# Reshaping a nanobody's contacts on a LAMTOR5 homolog

The surface that this binder covers is a mixed one: small greasy side chains lie beside exposed backbone, with a few polar and charged groups around them. It belongs to the LAMTOR5 homolog of a homoscleromorph sponge, possibly one domain of a longer protein. In well-studied animals, LAMTOR5 is part of Ragulator, a complex that helps control growth signalling at the lysosome.

The structures and outcomes here are all computed, not measured: each verdict is a prediction drawn from a modelled complex of target and binder.

Target sequence: MEKELERQLDETMSQSGVVGLVCADSKGLCLGARGNGTAYAAAHITTLANKGRELAPYGSDPVIILESPGCNVLIKQQGGITLAVNKIP

Starting nanobody sequence: QVQLVESGGGLVQPGGSLRLSCAASGIISPIQFMGWYRQAPGKQRELVARSFDDDYRNYADSVKGRFTISRDNDKSTVYLQMNSLKPEDTAVYYCNIYYQDYSTGRFLQSWGQGTQVTVSS

This is the structural model for those sequences.
């Protein structure tokens, strides 16, 4: 049921330093967003994760980190699902 | 130049209530969230509750059902209603805001000076 996804997104938001998130399916459609994460970003994080997998060493499972003053974005993809988490550094 | 003015702390018996308020001034950019953290002696500061610019609210498990955060965007003010207070709620409570500075694009935090909440055992 979609209630389990919503619960896990809420739990992620409770982790130290987390201020936002967005979760996208394999087509880049938003599955959920919280805090300062926006549904608008769902396609962009999916594209970044796909390109990151092409750049990573064969067989690895990369995490993309975008560092900026006051906000880091951690992007990872598993099983076609992309999650971006906004964190205070 | 962001300033946070906290009020409403004090001494209360177990089971009692307090209402904290925090007024923010000097902000010229949208606030991402306003909220409350607390720090007990010898412990790290922990999230209590925060309210984002939509209706989404975030509570620590230890306060769910007892504390309610609310926000008055017209006055840039956040409130924390604390009911059914317990000795373990004793801490300094800090107001916190997170916002984006339009001129630099940087995300910034500002903190209040803290207000003491003491729940006698």
């Amino acid at each position: 049921m979609e209630k389990e996804l919503e619960r896990q997104l809420d739990e992620t938001m409770s982790q130290s330093g987390v201020v936002g998130l967005v979760c996208a399916d394999s087509k880049g459609l938003c599955l959920g967003a919280r805090g300062n994460g926006t549904a608008y970003a769902a396609a962009h994080i999916t594209t970044l994760a796909n390109k990151g997998r092409e750049l990573a060493p064969y067989g690895s499972d990369p995490v993309i980190i975008l560092e900026s003053p006051g906000c880091n974005v951690l992007i990872k993809q598993q099983g076609g699902i992309t999650l971006a988490v906004n964190k205070i550094p | 130049q962001v300033q946070l003015v906290e009020s409403g702390g004090g001494l209360v018996q177990p089971g009692g209530s307090l209402r904290l308020s925090c007024a923010a001034s000097g902000i010229i950019s949208p606030i991402q969230f306003m909220g409350w953290y607390r720090q007990a002696p010898g412990k790290q500061r922990e999230l209590v509750a925060r309210s984002f610019d939509d209706d989404y609210r975030n509570y620590a498990d230890s306060v769910k059902g007892r504390f309610t955060i609310s926000r008055d965007n017209d006055k840039s003010t956040v409130y924390l209603q604390m009911n059914s207070l317990k000795p373990e709620d004793t801490a300094v409570y800090y107001c916190n805001i997170y916002y984006q500075d339009y001129s630099t694009g940087r995300f910034l935090q500002s903190w209040g000076q803290g207000t003491q909440v003491t729940v006698s055992s």

Residues are numbered sequentially along each chain, so the nanobody numbers do not follow an antibody scheme.

On the target, the covered surface includes D10 and M13 from helices, V19, R34 and C71 from strands, and V18, G35, N36, P69, G70 and I88 from loops. The binder meets it with all three CDRs. In CDR1, Q32 hydrogen-bonds to N36 and F33 rests on V19. In CDR2, the side chain of R50 hydrogen-bonds to the backbone of M13 and V18, F52 covers M13, V19 and G35, and Y56 reaches D10, M13 and R34. In CDR3, Y98 sits against V19 and I88 and hydrogen-bonds to the backbone of G70, R106 lies on P69, F107 pairs with P69 backbone to backbone while covering G70 and C71, and Q109 touches I88.

Each candidate below carries one substitution in the running best, which at first is the starting design.

## R50Y

The first candidate replaces the arginine at CDR2 position 50 with tyrosine, and it is predicted to impair binding. R50 uses its side chain to hydrogen-bond to the backbone of the target's M13 and V18. The model places Y50 without confidence, so no replacement contact can be claimed. A likely reason is that the neutral tyrosine does not make up for the arginine's polar, charged group. The running best keeps R50.

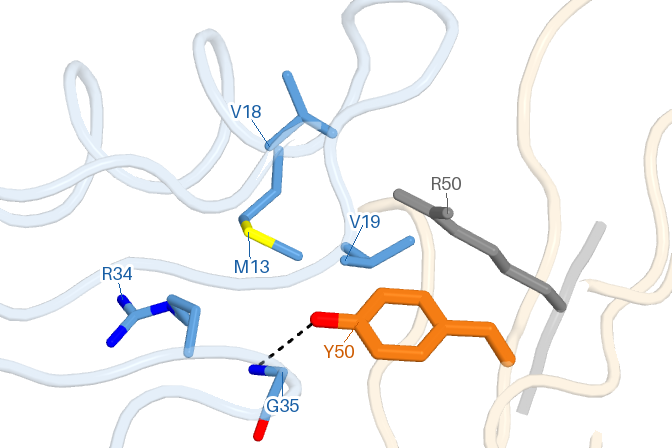
Close-up of R50Y, with the old side chain in gray, the new one in orange and target residues M13, V18, V19, R34 and G35 in blue. Only one of the repeated predictions is pictured each time, with dashes for its possible hydrogen bonds; a bond that most other predictions lack is treated as absent in the text.

## S29G

Here the serine at CDR1 position 29 becomes glycine. Predicted affinity increases, and G29 is carried forward. Neither residue has a steady contact with the target, so the gain cannot be traced to the interface. Glycine removes a small polar side chain and gives the backbone more freedom, but the contacts do not show whether either change matters.

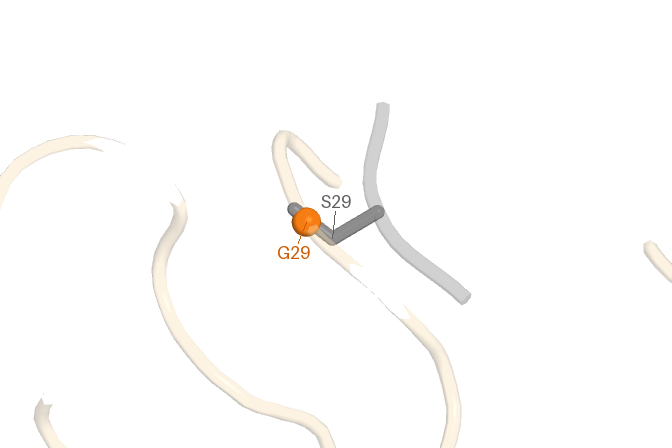
Close-up of S29G in CDR1, where no target residue is close enough to be drawn.

## Q109R

This candidate puts arginine in place of glutamine at CDR3 position 109. It is inferior by the score, and by a wide margin. Q109 lies against the target's I88, while the position of R109 is too uncertain to read. One inference is that a positive charge is poorly suited to a spot beside a greasy isoleucine. Q109 stays.

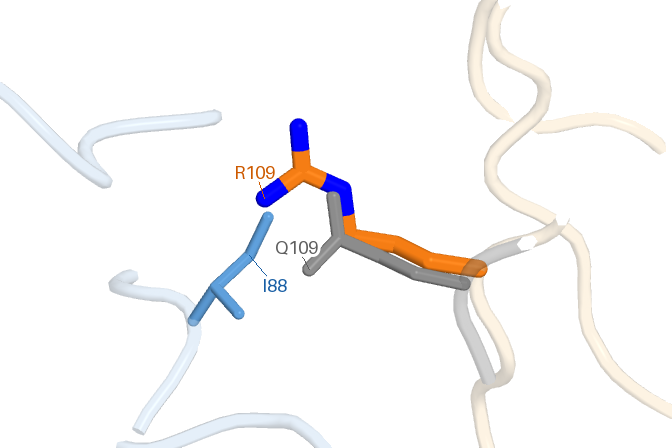
Close-up of Q109R beside target residue I88.

## Y98R

At CDR3 position 98, arginine takes the place of tyrosine, and predicted affinity decreases sharply. Y98 has two roles: its ring packs against the target's V19 and I88, and its side chain hydrogen-bonds to the backbone of G70. R98 has no reliable placement in the model. The substitution swaps an aromatic ring for a charged chain, which probably suits this greasy contact badly. The running best is unchanged.

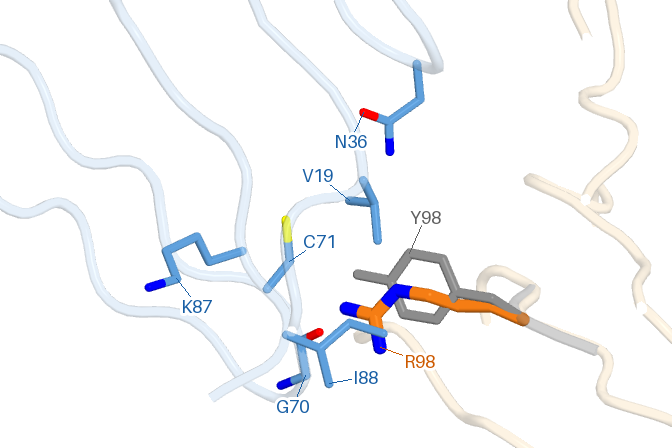
Close-up of Y98R, laid onto the earlier design's pose, with target residues V19, N36, G70, C71, K87 and I88.

## Y98E

The same position now receives glutamate, which brings a negative charge instead of a positive one. This candidate, too, is predicted to impair binding severely. The contacts at stake are again those of Y98 with V19, I88 and the backbone of G70, and the model gives no dependable position for E98. Because both signs of charge do badly, the likelier problem is losing the ring and placing a charge among greasy neighbors, not the sign itself. Y98 remains.

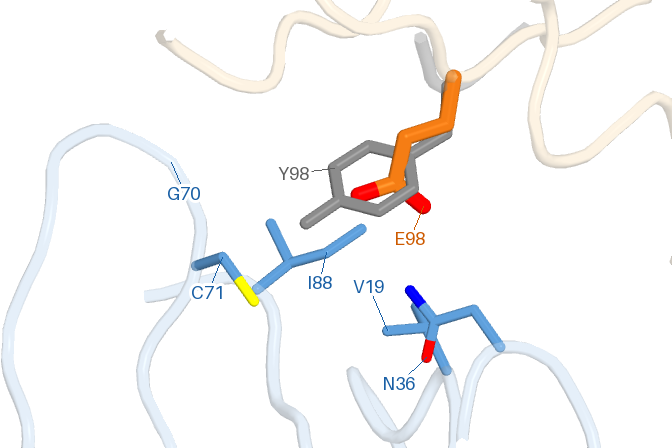
Close-up of Y98E, laid onto the earlier design's pose, with target residues V19, N36, G70, C71 and I88.

## Q109L

Back at position 109, leucine replaces glutamine. By the score, the two are about level, so the running best keeps Q109. The glutamine packs on the target's I88, whereas L109 makes only marginal contact with it. A greasy side chain might be expected to suit isoleucine, yet it brings no predicted benefit here. The neutral leucine is tolerated where the charged arginine was not, which fits the idea that charge is the problem.

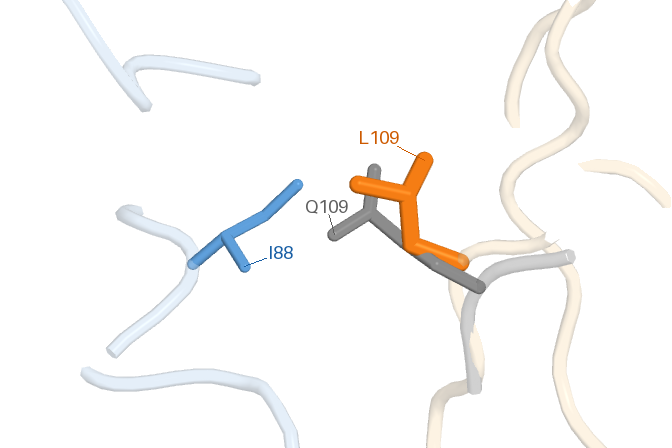
Close-up of Q109L beside target residue I88.

## Y56H

Histidine replaces tyrosine at CDR2 position 56, and the candidate is far inferior by the score. In the running best, Y56 packs on the target's M13 and R34; the hydrogen bond to D10 seen in the starting model is no longer listed. H56 cannot be placed with confidence. Histidine's ring is smaller and more polar, so it may cover this patch less well. Y56 is retained.

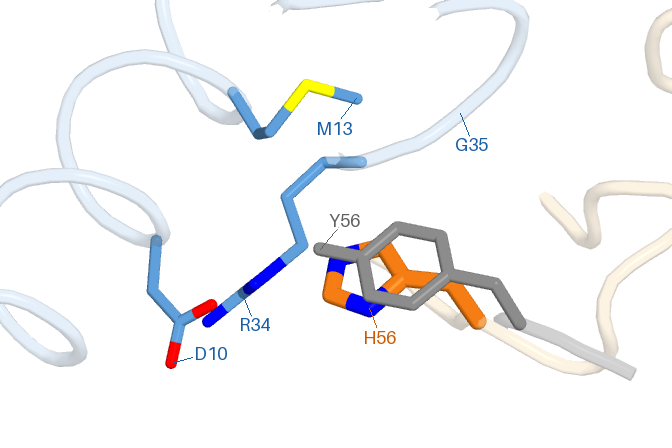
Close-up of Y56H with target residues D10, M13, R34 and G35.

## F52W

This substitution exchanges one aromatic residue for a larger one, phenylalanine to tryptophan, at CDR2 position 52. Predicted affinity decreases by a large amount. F52 covers the target's M13, V19 and G35, a central patch of the interface. The pose of W52 is unreliable, so the cause is uncertain, but the extra bulk may not fit the space that phenylalanine fills. F52 stays in place.

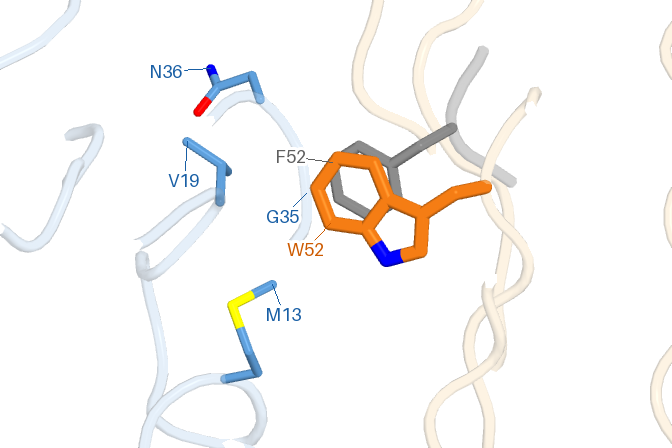
Close-up of F52W with target residues M13, V19, G35 and N36.

## F107H

With histidine in place of phenylalanine at CDR3 position 107, the candidate is predicted to impair binding. The listed contacts do not change: both residues pair backbone to backbone with the target's P69 and pack on G70 and C71. The contacts alone therefore do not explain the loss. Histidine is more polar than phenylalanine, and that may weaken the packing without removing it. F107 is kept.

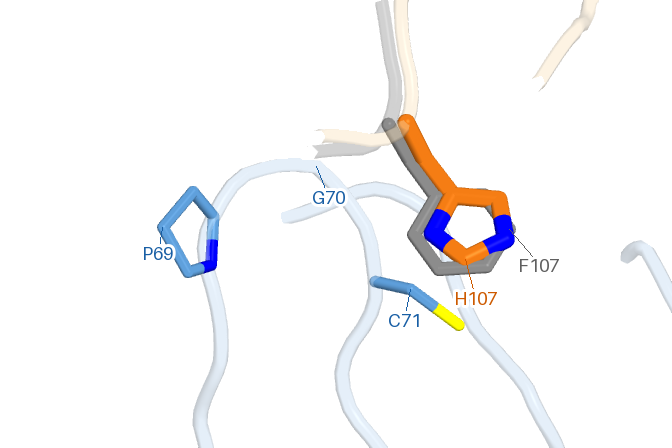
Close-up of F107H with target residues P69, G70 and C71.

## D54N

Asparagine replaces aspartate at CDR2 position 54, a change that removes a negative charge and almost nothing else. The candidate is superior by the score, and N54 joins G29 in the running best. D54 hardly meets the target's G35, while the side chain of N54 hydrogen-bonds to that residue's backbone. Nearby, Y56 also gains packing on G35. The inference is that a neutral side chain suits this spot better than an acidic one.

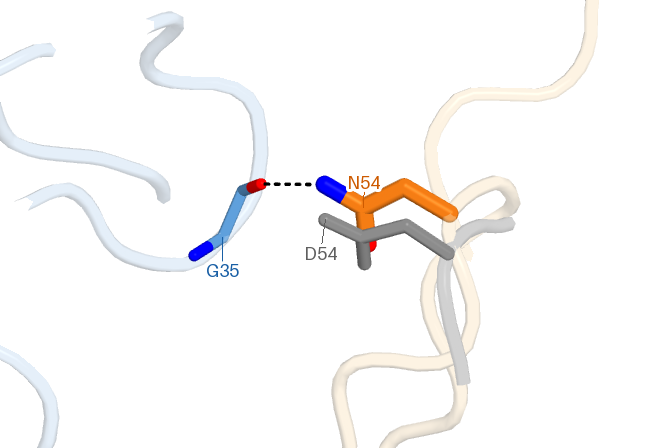
Close-up of D54N beside target residue G35.

## I28D

In CDR1, isoleucine 28 becomes aspartate, a drastic change from greasy to charged. Even so, predicted affinity is essentially unchanged, and I28 stays. Neither side chain has a steady contact with the target. That distance from the interface probably explains why such a large chemical change has so little predicted effect.

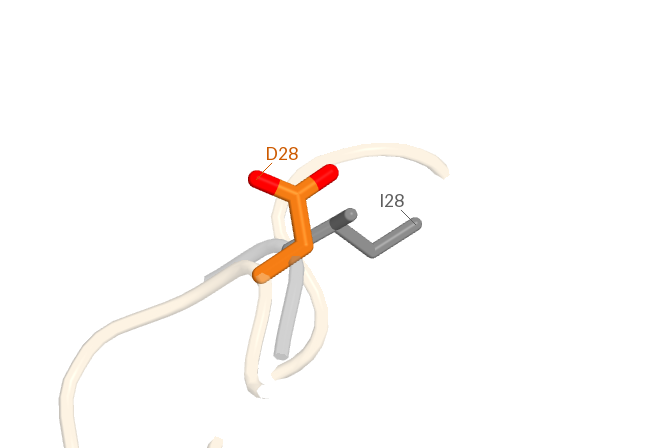
Close-up of I28D in CDR1, where no target residue is close enough to be drawn.

## Q32G

Glycine replaces glutamine at CDR1 position 32, and binding is predicted to suffer badly. Q32 hydrogen-bonds to the target's N36. G32 has no side chain with which to do so, and no steady contact takes its place. Losing this polar partner is the plainest explanation, though glycine could also loosen the loop. Q32 remains in the running best.

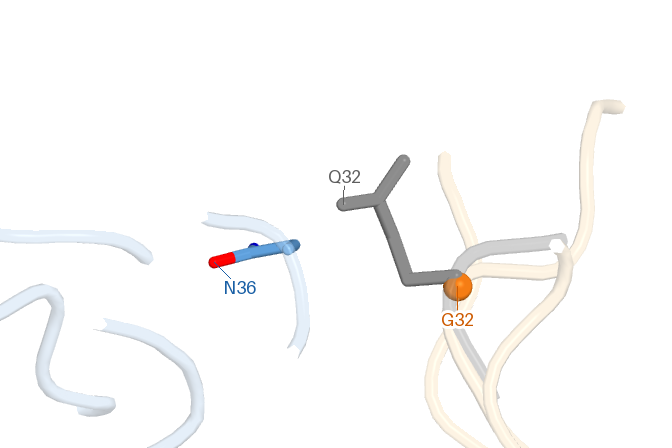
Close-up of Q32G beside target residue N36.

## N54H

Position 54 is tested again, this time with histidine in place of the newly adopted asparagine. The score puts the two about even, so N54 is kept. N54 hydrogen-bonds to the backbone of the target's G35, but H54 has no steady contact at all. That makes it doubtful that the hydrogen bond accounts for much of the earlier gain at this position. Removing the acidic charge fits both results better, since histidine is usually neutral or positive.

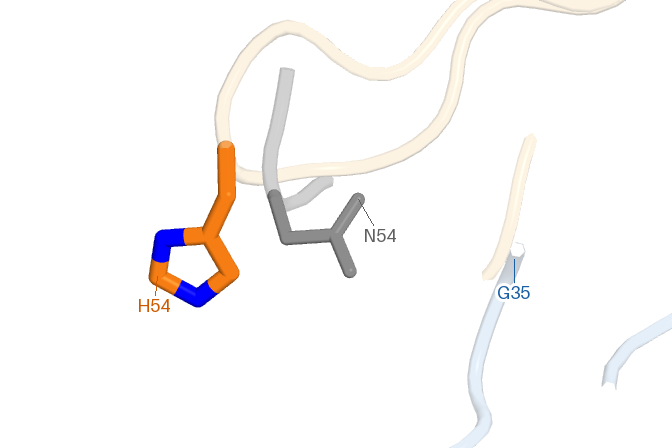
Close-up of N54H beside target residue G35.

## Q109N

Asparagine, one carbon shorter than glutamine, is placed at position 109. The prediction shows no clear difference, and Q109 stays. Both side chains pack on the target's I88. The shorter residue keeps the same neutral, polar character, which is consistent with the similar result.

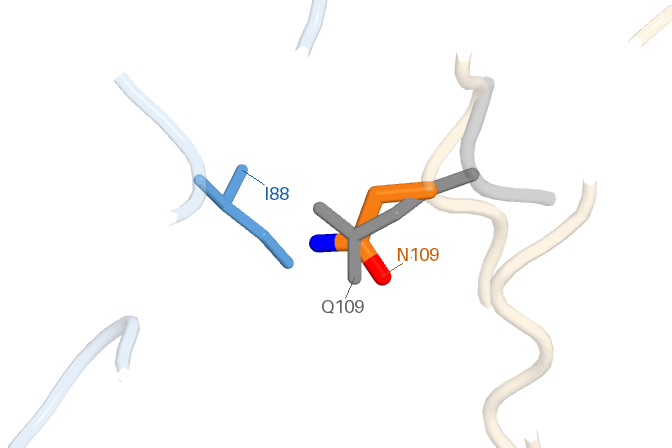
Close-up of Q109N beside target residue I88.

## T104G

Threonine 104, in CDR3, becomes glycine. This candidate is predicted to improve binding, and G104 joins G29 and N54 in the running best. Neither threonine nor glycine holds a steady contact with the target, so the interface offers no direct explanation. A change in how the loop is shaped or moves is possible, but the contacts do not test it.

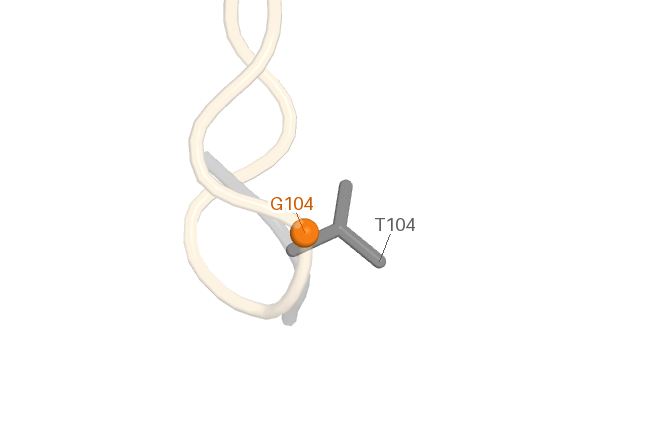
Close-up of T104G in CDR3, where no target residue is close enough to be drawn.

## F107V

Valine now takes the place of phenylalanine at position 107, keeping the greasy character but losing the ring. Predicted affinity falls steeply. V107 preserves the backbone pairing with the target's P69 and the packing on G70, but contact with C71 disappears, and Q109 loses its hold on I88. The smaller side chain probably leaves part of the surface uncovered. F107 is retained.

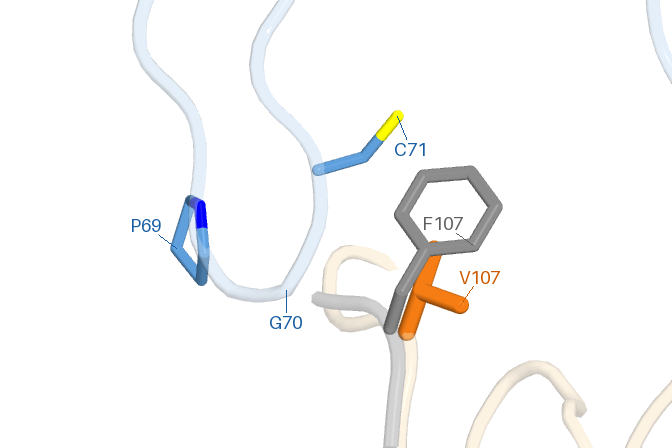
Close-up of F107V with target residues P69, G70 and C71.

## Y98F

Phenylalanine at position 98 keeps tyrosine's ring and drops its hydroxyl group. The candidate scores about the same as the running best, which keeps Y98. The hydrogen bond to the backbone of G70 is lost, yet F98 still packs on V19 and I88 and adds C71. Elsewhere, F52 gives up its packing on N36. The aromatic ring seems to matter more here than the hydroxyl, which agrees with the poor results for both charged residues.

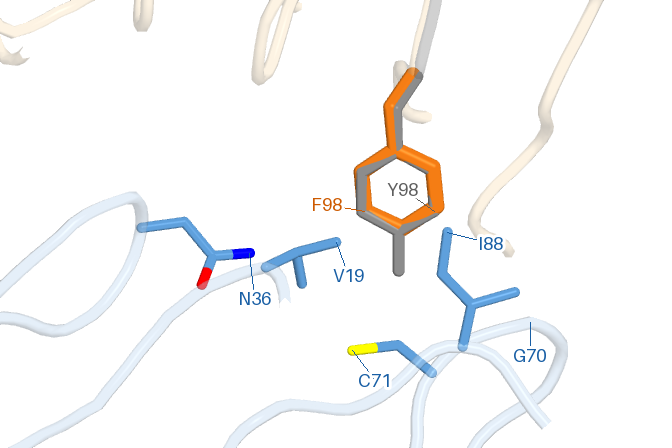
Close-up of Y98F with target residues V19, N36, G70, C71 and I88.

## F33Y

Tyrosine replaces phenylalanine at CDR1 position 33, adding a hydroxyl group to the ring. No meaningful change in affinity is predicted, and F33 remains. F33 packs on the target's V19, while Y33 makes only slight contact with V19 and I88. The ring is conserved, which may be why the weaker contact carries no visible cost.

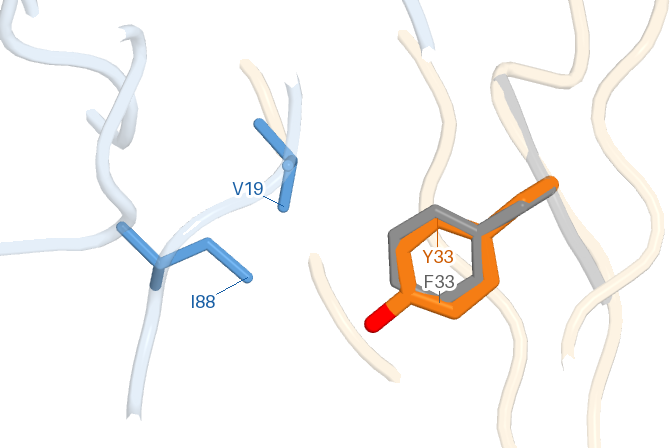
Close-up of F33Y with target residues V19 and I88.

## The final design

The overall best is the starting nanobody with S29G, D54N and T104G. It is predicted to bind far better than the start, although its modelled interface is only moderately confident.

Final nanobody sequence: QVQLVESGGGLVQPGGSLRLSCAASGIIGPIQFMGWYRQAPGKQRELVARSFDNDYRNYADSVKGRFTISRDNDKSTVYLQMNSLKPEDTAVYYCNIYYQDYSGGRFLQSWGQGTQVTVSS

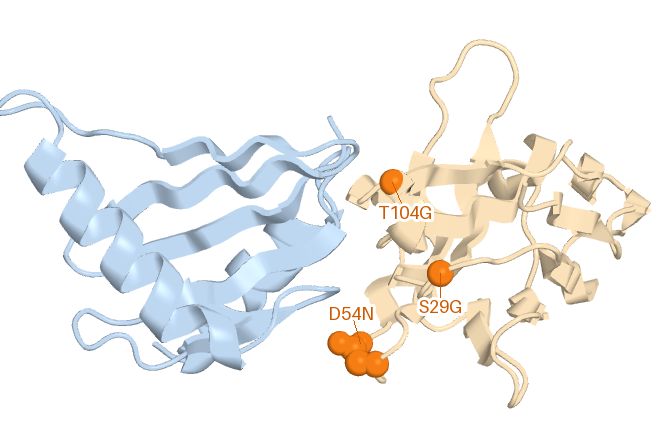
The whole final complex, with the target in pale blue, the binder in pale orange and the side chains that differ from the start as orange spheres.

## What this target wants from a binder

The predictions favor an aromatic core. Position 98 needs a ring against V19 and I88: tyrosine and phenylalanine score alike, while arginine and glutamate do very badly. Position 107 favors phenylalanine over G70 and C71, since both histidine and valine are worse. Position 52 favors phenylalanine over the larger tryptophan, and position 56 favors tyrosine over histidine. At position 33, either phenylalanine or tyrosine serves.

Around that core, a few polar groups appear to matter. Q32, which meets N36, should not be cut back to glycine, and R50, which reaches the backbone of M13 and V18, is preferred to tyrosine. At position 54, asparagine is favored over aspartate, and histidine does about as well, so avoiding the acid looks more important than any particular hydrogen bond. Position 109, beside I88, accepts glutamine, asparagine or leucine but not arginine. R106 lies on P69 but is never varied, so its importance is untested.

Away from the contacts, glycine is favored at positions 29 and 104 for reasons the models do not reveal, and position 28 tolerates even a charge. The main things to avoid are charges among the greasy contacts at 98 and 109, and the loss of aromatic cover at 107.